The target is the bacterial protein ElaA, and its sequence is MMEIEWRDYAHHELDTTTLYSMLALRSQVFVVEQQCPYLDLDGLDLVGDNRHVLALHQQRVLACARILAPADAQSPVAIGRVVVSDEARGLRLGVALMQQALSSCEHHWPEHQQYLSAQAHLQGFYQQLGFTPYGDVYSEDGIPHISMQRGPSHA

The starting binder is a 92-residue helical miniprotein: MKKMTKEEVYELLKEDLKGMYSYAYEKGTEEEKKKVSERIEKDSKLIAKAIVEGKSFAEFVKSNSLGGLSFVEEWYIDKAYEAALEKYRESQ

Predicted complex (target, then binder):
């Protein structure tokens, strides 16, 4: 039975081993498995008030999501770089990871909406989490995408 | 009180999985629709086989029979698998 330890890190709380493991997982999933040859390391992982939510098992990173702090009071908090390891297949970590990420967003930025860019045909997954699509479908990496936003829960 | 056959499980899965792919691609080209249909048929056959063999979703997905599923795609497959498994078991 695999036991999952959840962590919600400010970027500067990551030690080098954990950071490396997180980035290795993203590279394995996005580049190797999904063959998306884009610049995953975009300069935003270690700046400002950005955060990383991790699922750990025996110090290995099995899932991660990046939370980009809002740029100003009218901007949403962005969730991206959401990956689950092939090793965690069947553990249903995708929903749990998103729930942890949303909890982090609500705790740190309660006045802000959450934002993500979803593959258009997969938007139903995010709708179940409270996201609503908006705007037009656009192409990203040759795949149709749609913007989605959620919250804030109050008022 | 008729037991569900593997073919009946397969047909149920085909209808459920259409939601996953056709939900986002209803405006797709005829070529895109054909590719999705072929994937649905292939996936439905593999899932139906696993269900009648008594496999849990966790056992099925760990076998990686469907190949490179994202975690969102896995979520959709999970829902279809559990719904079909429930109906299959109720019919037995």
């Amino acid at each position: 039975m695999m036991e999952i330890e959840w962590r919600d890190y400010a970027h500067h709380e990551l030690d080098t081993t954990t950071l490396y493991s997180m980035l290795a997982l993203r590279s394995q999933v996005f580049v190797v498995e999904q063959q998306c040859p884009y610049l995953d390391l975009d300069g935003l992982d270690l700046v400002g008030d950005n955060r990383h939510v991790l699922a750990l098992h025996q110090q290995r990173v099995l899932a991660c999501a990046r939370i980009l702090a809002p740029a100003d009071a009218q901007s949403p908090v962005a969730i991206g770089r959401v990956v689950v390891s092939d090793e965690a297949r069947g553990l249903r970590l995708g929903v749990a990871l998103m729930q942890q990420a949303l909890s982090s967003c609500e705790h740190h930025w309660p006045e802000h909406q959450q934002y993500l860019s979803a593959q258009a045909h997969l938007q139903g997954f995010y709708q179940q989490l409270g996201f609503t699509p908006y705007g037009d479908v656009y192409s990203e990496d040759g795949i149709p995408h749609i913007s989605m936003q959620r919250g804030p829960s109050h008022a | 009180m008729k037991k569900m056959t593997k073919e009946e499980v397969y047909e149920l899965l085909k209808e459920d999985l259409k939601g996953m792919y056709s939900y986002a691609y209803e405006k797709g080209t005829e070529e895109e629709k054909k590719k999705v249909s072929e994937r649905i048929e292939k996936d439905s056959k593999l899932i139906a086989k696993a269900i009648v063999e008594g496999k849990s979703f966790a056992e099925f997905v760990k076998s990686n029979s469907l190949g490179g599923l994202s975690f969102v795609e896995e979520w959709y497959i999970d829902k279809a698998y559990e719904a079909a498994l429930e109906k299959y078991r109720e019919s037995q």

The structures and binding effects described here are all computed, not measured, and any of them could be wrong.

The site on the target is a mostly nonpolar surface with a charged edge. V82, V84, G94, L122 and F125 form its greasy centre, with G124 and Q128 close by. A loop running from R89 through G90 and L91 to R92 supplies the positive charge. A120, H121, V137, I143 and P144 make up another patch.

The starting binder meets this site mainly with its fourth helix. There, F71 lies against target V82, V84, G94 and F125, V72 against L122 and F125, and W75 against G124, F125 and Q128. Binder Y76 touches L122 and G124 and hydrogen-bonds to the backbone of G124 and F125. Binder E74 packs against R89 and hydrogen-bonds to the backbone of G90, while D78 and E82 form salt bridges with R92. From helix 3, V61 also rests on R89.

## Step 1: positions 61, 62 and 70

The mutations are V to I at position 61, K to L at position 62 and S to K at position 70. In the starting binder, V61 packs against target R89, K62 only grazes it, and S70, in the loop before helix 4, sits at the margin of Q34 and L122.

For this triple variant, predicted affinity for the target falls relative to the incumbent, so the starting design stays. I61 and L62 keep much the same relation to R89. K70 gains packing on Q34 and a hydrogen bond to Q119, while Y76 loses its bond to the backbone of F125. That loss may contribute, but the three mutations can't be separated.

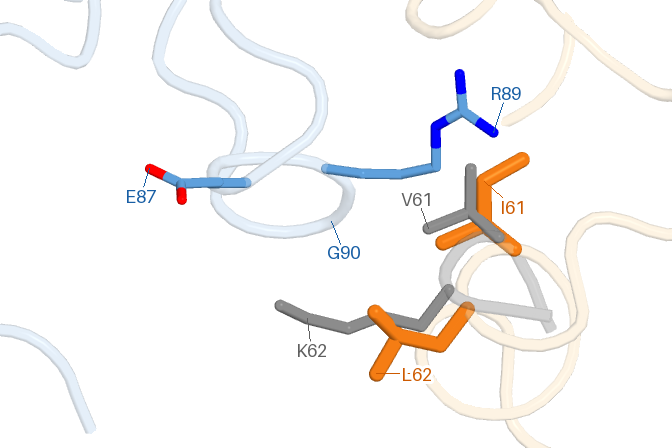
Close-up of V to I at position 61 and K to L at position 62, with the old side chains gray, the new ones orange and target E87, R89 and G90 blue. In every panel, a dashed line is a polar contact in that particular model; the text counts only contacts that most of the models share.

## Step 2: positions 58 and 75

The mutations are A to L at position 58 and W to T at position 75. A58, on helix 3, has no steady contact with the target. W75, on helix 4, spreads over target G124, F125 and Q128.

The double variant's predicted engagement with the target fades badly, and the incumbent is unchanged. The model finds no reliable placement for L58 or T75, so there are no new contacts to read. A likely factor is that small, polar T can't replace the broad aromatic surface of W, though L58 may share the blame.

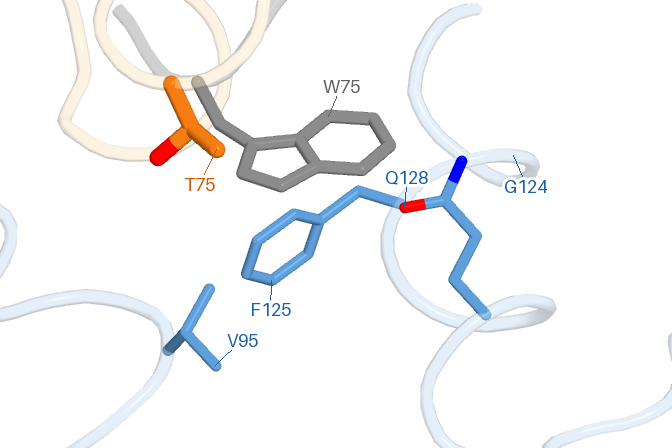
Close-up of W to T at position 75, with target V95, G124, F125 and Q128.

## Step 3: positions 23 and 72

The mutations are Y to W at position 23 and V to A at position 72. Y23, on helix 1, makes no steady contact with the target, while V72 packs against L122 and F125.

According to the prediction, this variant binds the target about as well as the incumbent, so neither mutation is carried forward. W23 now reaches target A120, V137 and P144, and A72 still touches L122 and F125. Binder K62 gains a hydrogen bond to the backbone of R89, and Y76 loses one to the backbone of F125. The added aromatic contact may be offset by losses elsewhere.

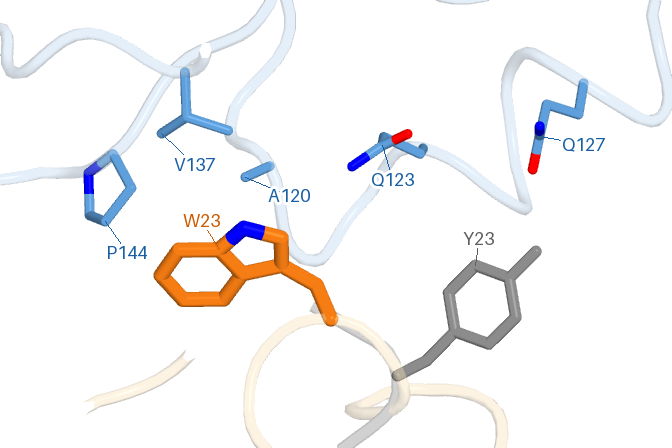
Close-up of Y to W at position 23, with target A120, Q123, Q127, V137 and P144.

## Step 4: positions 23, 71 and 72

Y to W at position 23 and V to A at position 72 return, joined by F to V at position 71. F71 packs against target V82, V84, G94 and F125; the other two positions start as they did in step 3.

Binding after these three mutations is predicted to be stronger, and all three enter the incumbent. Since step 3 tested the other two without F71V, the gain appears to depend on V71, at least in their company. V71 touches the same four target residues as F71, so the contacts don't explain it; a smaller side chain may simply fit better. A72 also reaches Y126, and binder E73 now packs on L122.

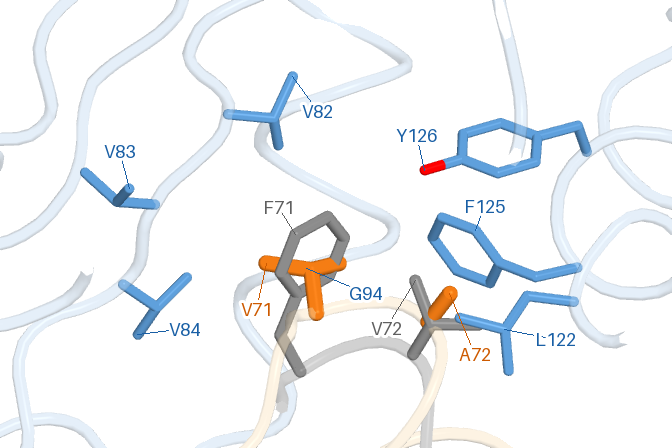
Close-up of F to V at position 71 and V to A at position 72, with target V82, V83, V84, G94, L122, F125 and Y126.

## Step 5: positions 21, 32 and 70

The mutations are Y to F at position 21, E to K at position 32 and S to E at position 70. Y21 packs on target H121, E32 on helix 2 just reaches P144, and S70 lies at the edge of Q34 and L122.

For this variant, predicted affinity falls relative to the incumbent, which stays as it was. F21 keeps H121, K32 hydrogen-bonds to the backbone of D141, and E70 hydrogen-bonds to Q119. Several other polar contacts appear, but binder E82 loses its salt bridge with R92. Losing that charge pairing may outweigh the gains, although no single mutation can be held responsible.

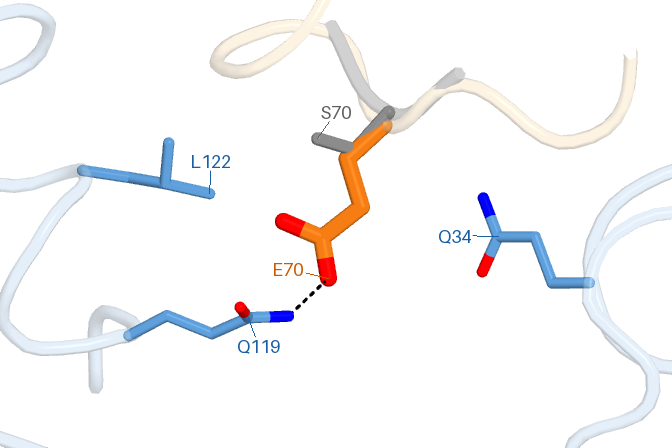
Close-up of S to E at position 70, with target Q34, Q119 and L122.

## Step 6: positions 72 and 82

The mutations are A to M at position 72 and E to Y at position 82. A72 packs against target L122, F125 and Y126, and E82 forms a salt bridge with R92.

The double variant's engagement with the target is predicted to fade severely, and the incumbent remains. Neither new side chain has a dependable modelled position. Y can't provide the negative charge that E82 offers R92, and M is much bulkier than A; either change could contribute.

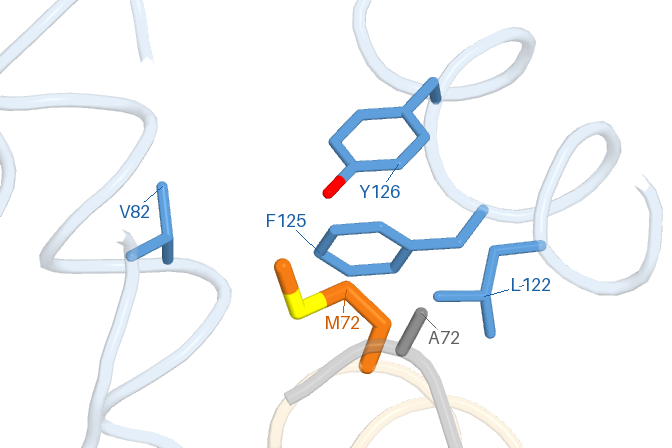
Close-up of A to M at position 72, with target V82, L122, F125 and Y126.

## Step 7: positions 71, 73 and 76

The mutations are V to F at position 71, E to D at position 73 and Y to I at position 76. V71 covers target V82, V84, G94 and F125. E73 packs on L122, as does Y76, which also hydrogen-bonds to the backbone of G124.

According to the prediction, this variant binds the target far worse than the incumbent, so nothing changes. F71 recovers the same four contacts, D73 hydrogen-bonds to H121, and I76 only skims H121 and L122. Restoring the larger F at position 71 may be part of the problem, in line with step 4, but the mutations arrive together.

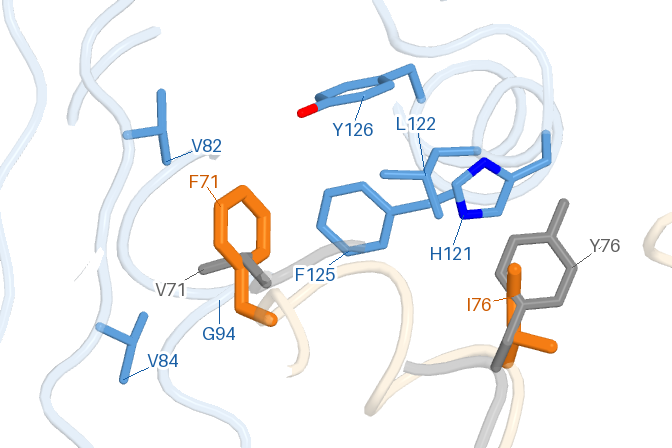
Close-up of V to F at position 71 and Y to I at position 76, with target V82, V84, G94, H121, L122, F125 and Y126.

## Step 8: positions 32, 49 and 58

The mutations are E to L at position 32, K to E at position 49 and A to E at position 58. E32 scarcely reaches target P144, K49 faces no target residue, and A58 lies at the fringe of G90.

Binding after these mutations is predicted to be stronger, and all three join the incumbent. L32 packs on H121 and P144, E58 packs on L91, and E49 still makes no contact. A nonpolar L plausibly suits the P144 patch better than a charged E, though its share of the gain isn't isolated.

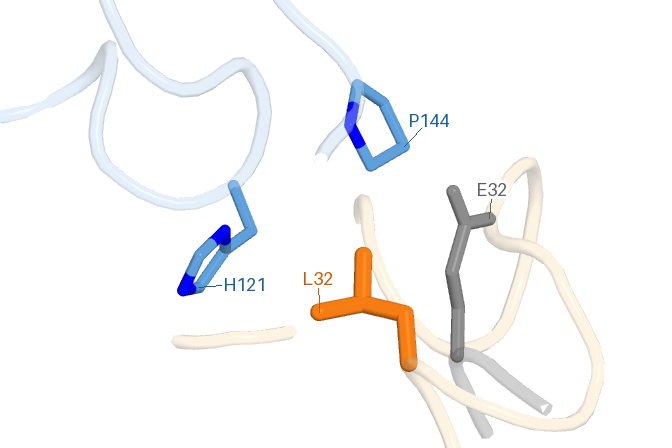
Close-up of E to L at position 32, with target H121 and P144.

## Step 9: positions 10 and 76

The mutations are Y to K at position 10 and Y to I at position 76. Y10 is away from the target. Y76 packs on target L122 and F125 and hydrogen-bonds to the backbone of H121 and G124.

For this variant, predicted affinity rises relative to the incumbent, and both mutations are kept. K10 remains clear of the target, and I76 retains only a marginal touch on L122. Binder E74 gains a salt bridge with R89, but the contacts as a whole don't account for the improvement. It does show that Y76 isn't essential in this background.

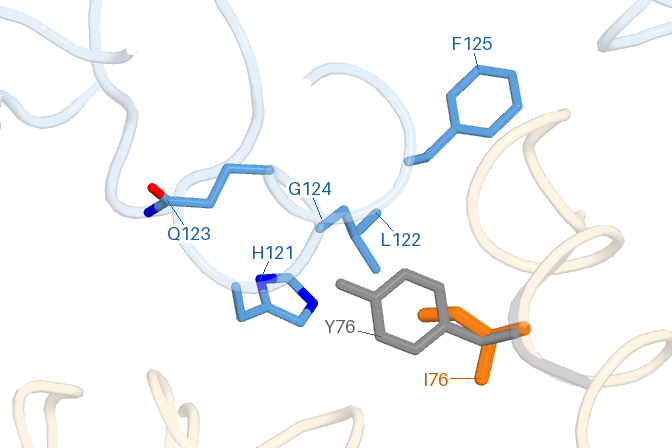
Close-up of Y to I at position 76, with target H121, L122, Q123, G124 and F125.

## Step 10: positions 74 and 78

The mutations are E to A at position 74 and D to S at position 78. E74 packs on and pairs with target R89 and hydrogen-bonds to the backbone of G90. D78 packs on R92 and forms a salt bridge with it.

The double variant's engagement with the target likely fades, so the incumbent stands. A74 and S78 still touch R89 and R92, but without charge pairing. Removing two negative charges opposite two arginines is a plausible cause, even though some new contacts to D86 and R92 form elsewhere.

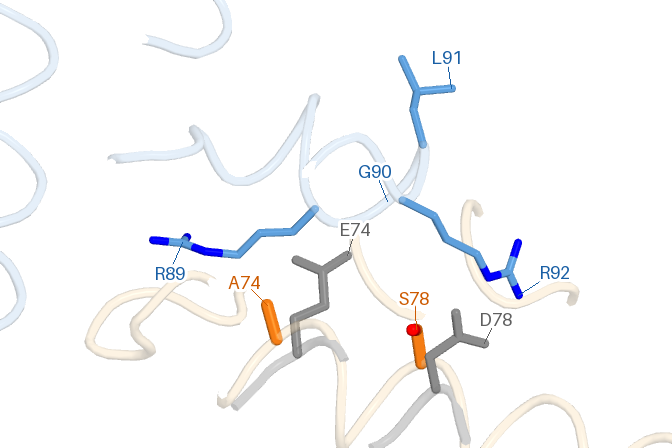
Close-up of E to A at position 74 and D to S at position 78, with target R89, G90, L91 and R92.

## Step 11: positions 47 and 69

The mutations are I to A at position 47 and L to I at position 69. I47, on helix 2, has no steady target contact. L69, in the loop before helix 4, hydrogen-bonds to target R89 through its backbone.

According to the prediction, this variant binds the target better than the incumbent, and both mutations are carried forward. I69 packs its side chain on R89 in place of the backbone bond, while A47 stays out of contact. E74 loses its salt bridge with R89 but keeps its other contacts. These changes don't clearly explain the gain.

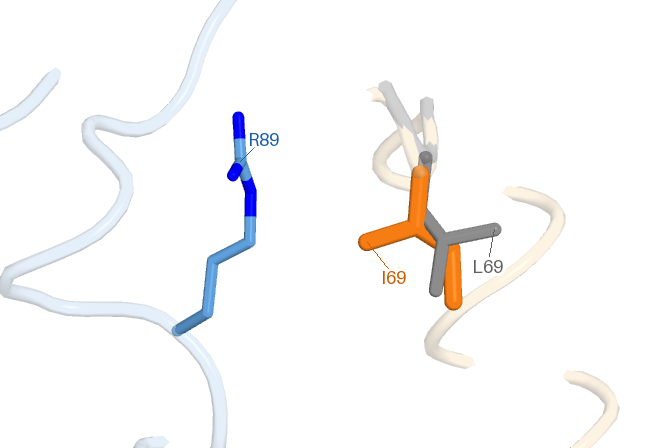
Close-up of L to I at position 69, with target R89.

## Step 12: positions 32, 72 and 74

The mutations are L to F at position 32, A to G at position 72 and E to D at position 74. L32 packs on target H121 and P144, A72 on L122 and F125, and E74 on R89, with a hydrogen bond to the backbone of G90.

Binding after these mutations is predicted to be much weaker, and the incumbent is retained. F32 shifts to I143 and P144, D74 moves to R92, and G72 hardly meets L122 or F125. With no side chain beyond hydrogen, G probably gives up useful packing, but the other two mutations may matter as much.

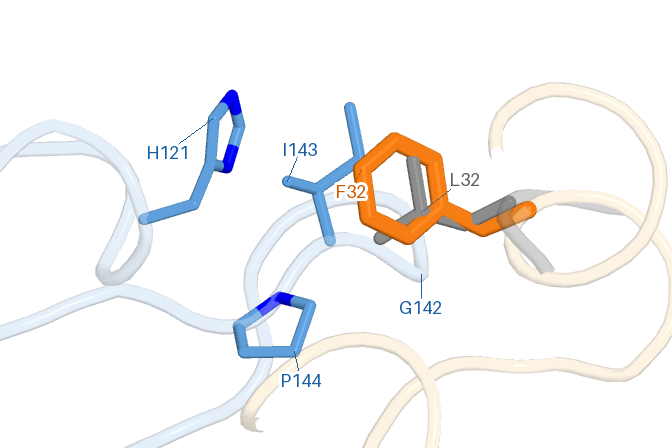
Close-up of L to F at position 32, with the old binder laid onto the new pose and target H121, G142, I143 and P144 shown.

## Step 13: positions 23 and 74

The mutations are W to Y at position 23 and E to M at position 74. W23 packs on target A120, H121, V137 and P144; E74 packs on R89 and hydrogen-bonds to the backbone of G90.

For this variant, predicted affinity falls relative to the incumbent, which is kept. Y23 holds A120 and H121 but loses V137 and P144, and M74 keeps only R89. The smaller aromatic ring may cover too little of the patch, though M74 is an equally open suspect.

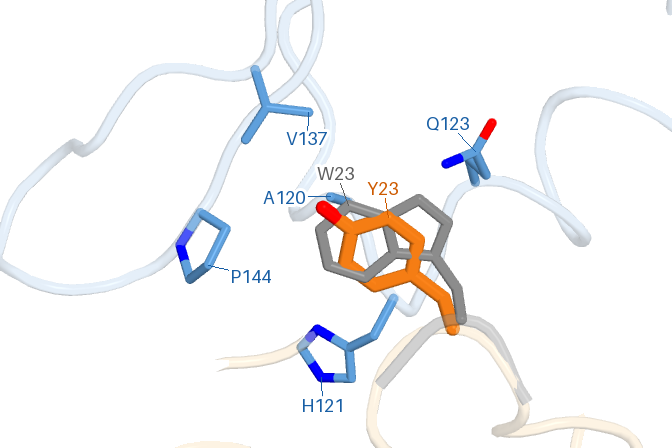
Close-up of W to Y at position 23, with target A120, H121, Q123, V137 and P144.

## Step 14: positions 23 and 57

The mutations are W to F at position 23 and F to T at position 57. W23 has the four contacts just described, and F57, on helix 3, packs on target G90.

The double variant's predicted engagement with the target fades sharply, leaving the incumbent in place. F23 keeps all but P144, T57 merely grazes R92, and the backbone hydrogen bond from binder G68 to Q34 disappears. Both mutations shrink an aromatic side chain, which may cost contact area; their effects can't be divided.

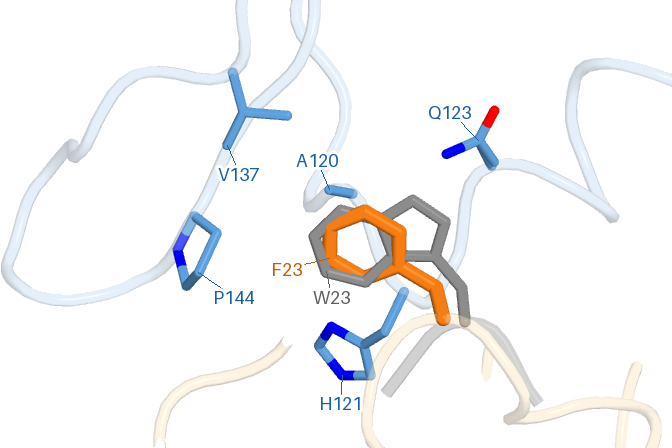
Close-up of W to F at position 23, with target A120, H121, Q123, V137 and P144.

## Step 15: positions 70, 73 and 74

The mutations are S to I at position 70, E to D at position 73 and E to M at position 74. S70 sits beside target Q34 and L122, E73 packs on L122, and E74 has its contacts with R89 and the backbone of G90.

According to the prediction, this variant binds the target far worse than the incumbent. I70 packs on L122, D73 stays on L122, and M74 stays on R89 without the bond to G90. Nonpolar M can't replace that hydrogen bond, which may explain part of the loss.

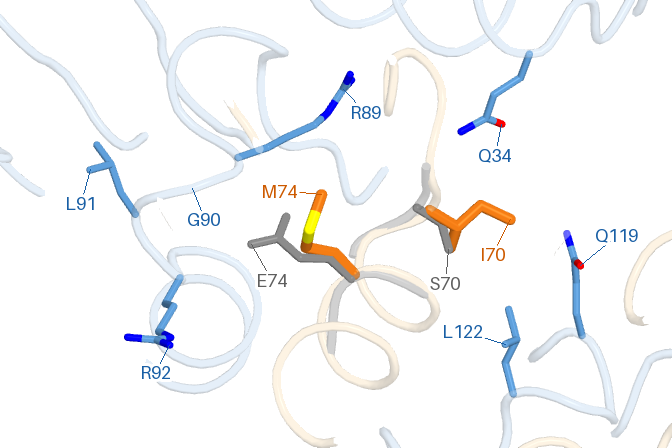
Close-up of E to M at position 74 and S to I at position 70, with target Q34, R89, G90, L91, R92, Q119 and L122.

## The design that stands

The best design is the one from step 11, predicted to bind far better than the starting binder: MKKMTKEEVKELLKEDLKGMYSWAYEKGTEELKKKVSERIEKDSKLAAEAIVEGKSFEEFVKSNSLGGISVAEEWIIDKAYEAALEKYRESQ

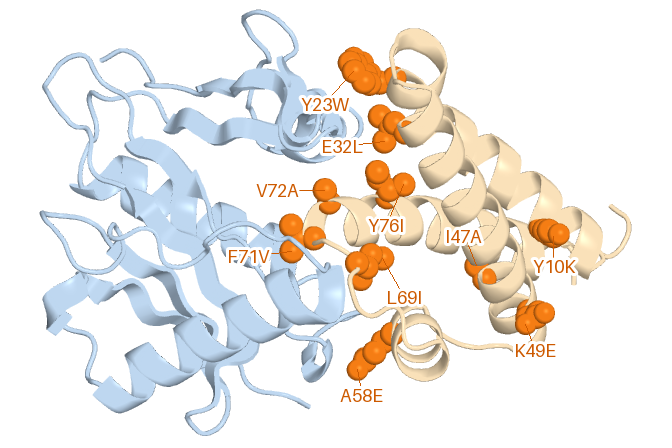
The whole final complex, with the target pale blue, the binder pale orange and the side chains that differ from the start shown as orange spheres.

## What this target wants from a binder

The predictions favor a compact nonpolar centre on helix 4. At position 71, V does better than F in the one comparison that isolates it, despite equal contacts. At position 72, A belongs to the best design, while the variants carrying M or G do far worse, always with other mutations. W75 covers G124, F125 and Q128, and the only variant to remove it loses heavily, again in company.

The arginine edge favors negative charge. E74 serves R89 and the backbone of G90, and every variant replacing it, with A, D or M, is predicted to be worse, though never by that mutation alone. D78 and E82 both pair with R92; the evidence for keeping them is similarly indirect.

Around A120, H121, V137 and P144, the predictions favor a large aromatic W at position 23 and a nonpolar L at position 32. Variants with Y or F at 23, or K or F at 32, lose ground, but always alongside other mutations. F57 on G90 also looks worth keeping, on the strength of one combined test.

The main things to avoid are bulk at 71 and 72, loss of acidic groups facing R89 and R92, and casual changes to S70, where K, E and I all appear in losing combinations. More contacts don't guarantee a better prediction: Y76 gives up several in a step that improves the design.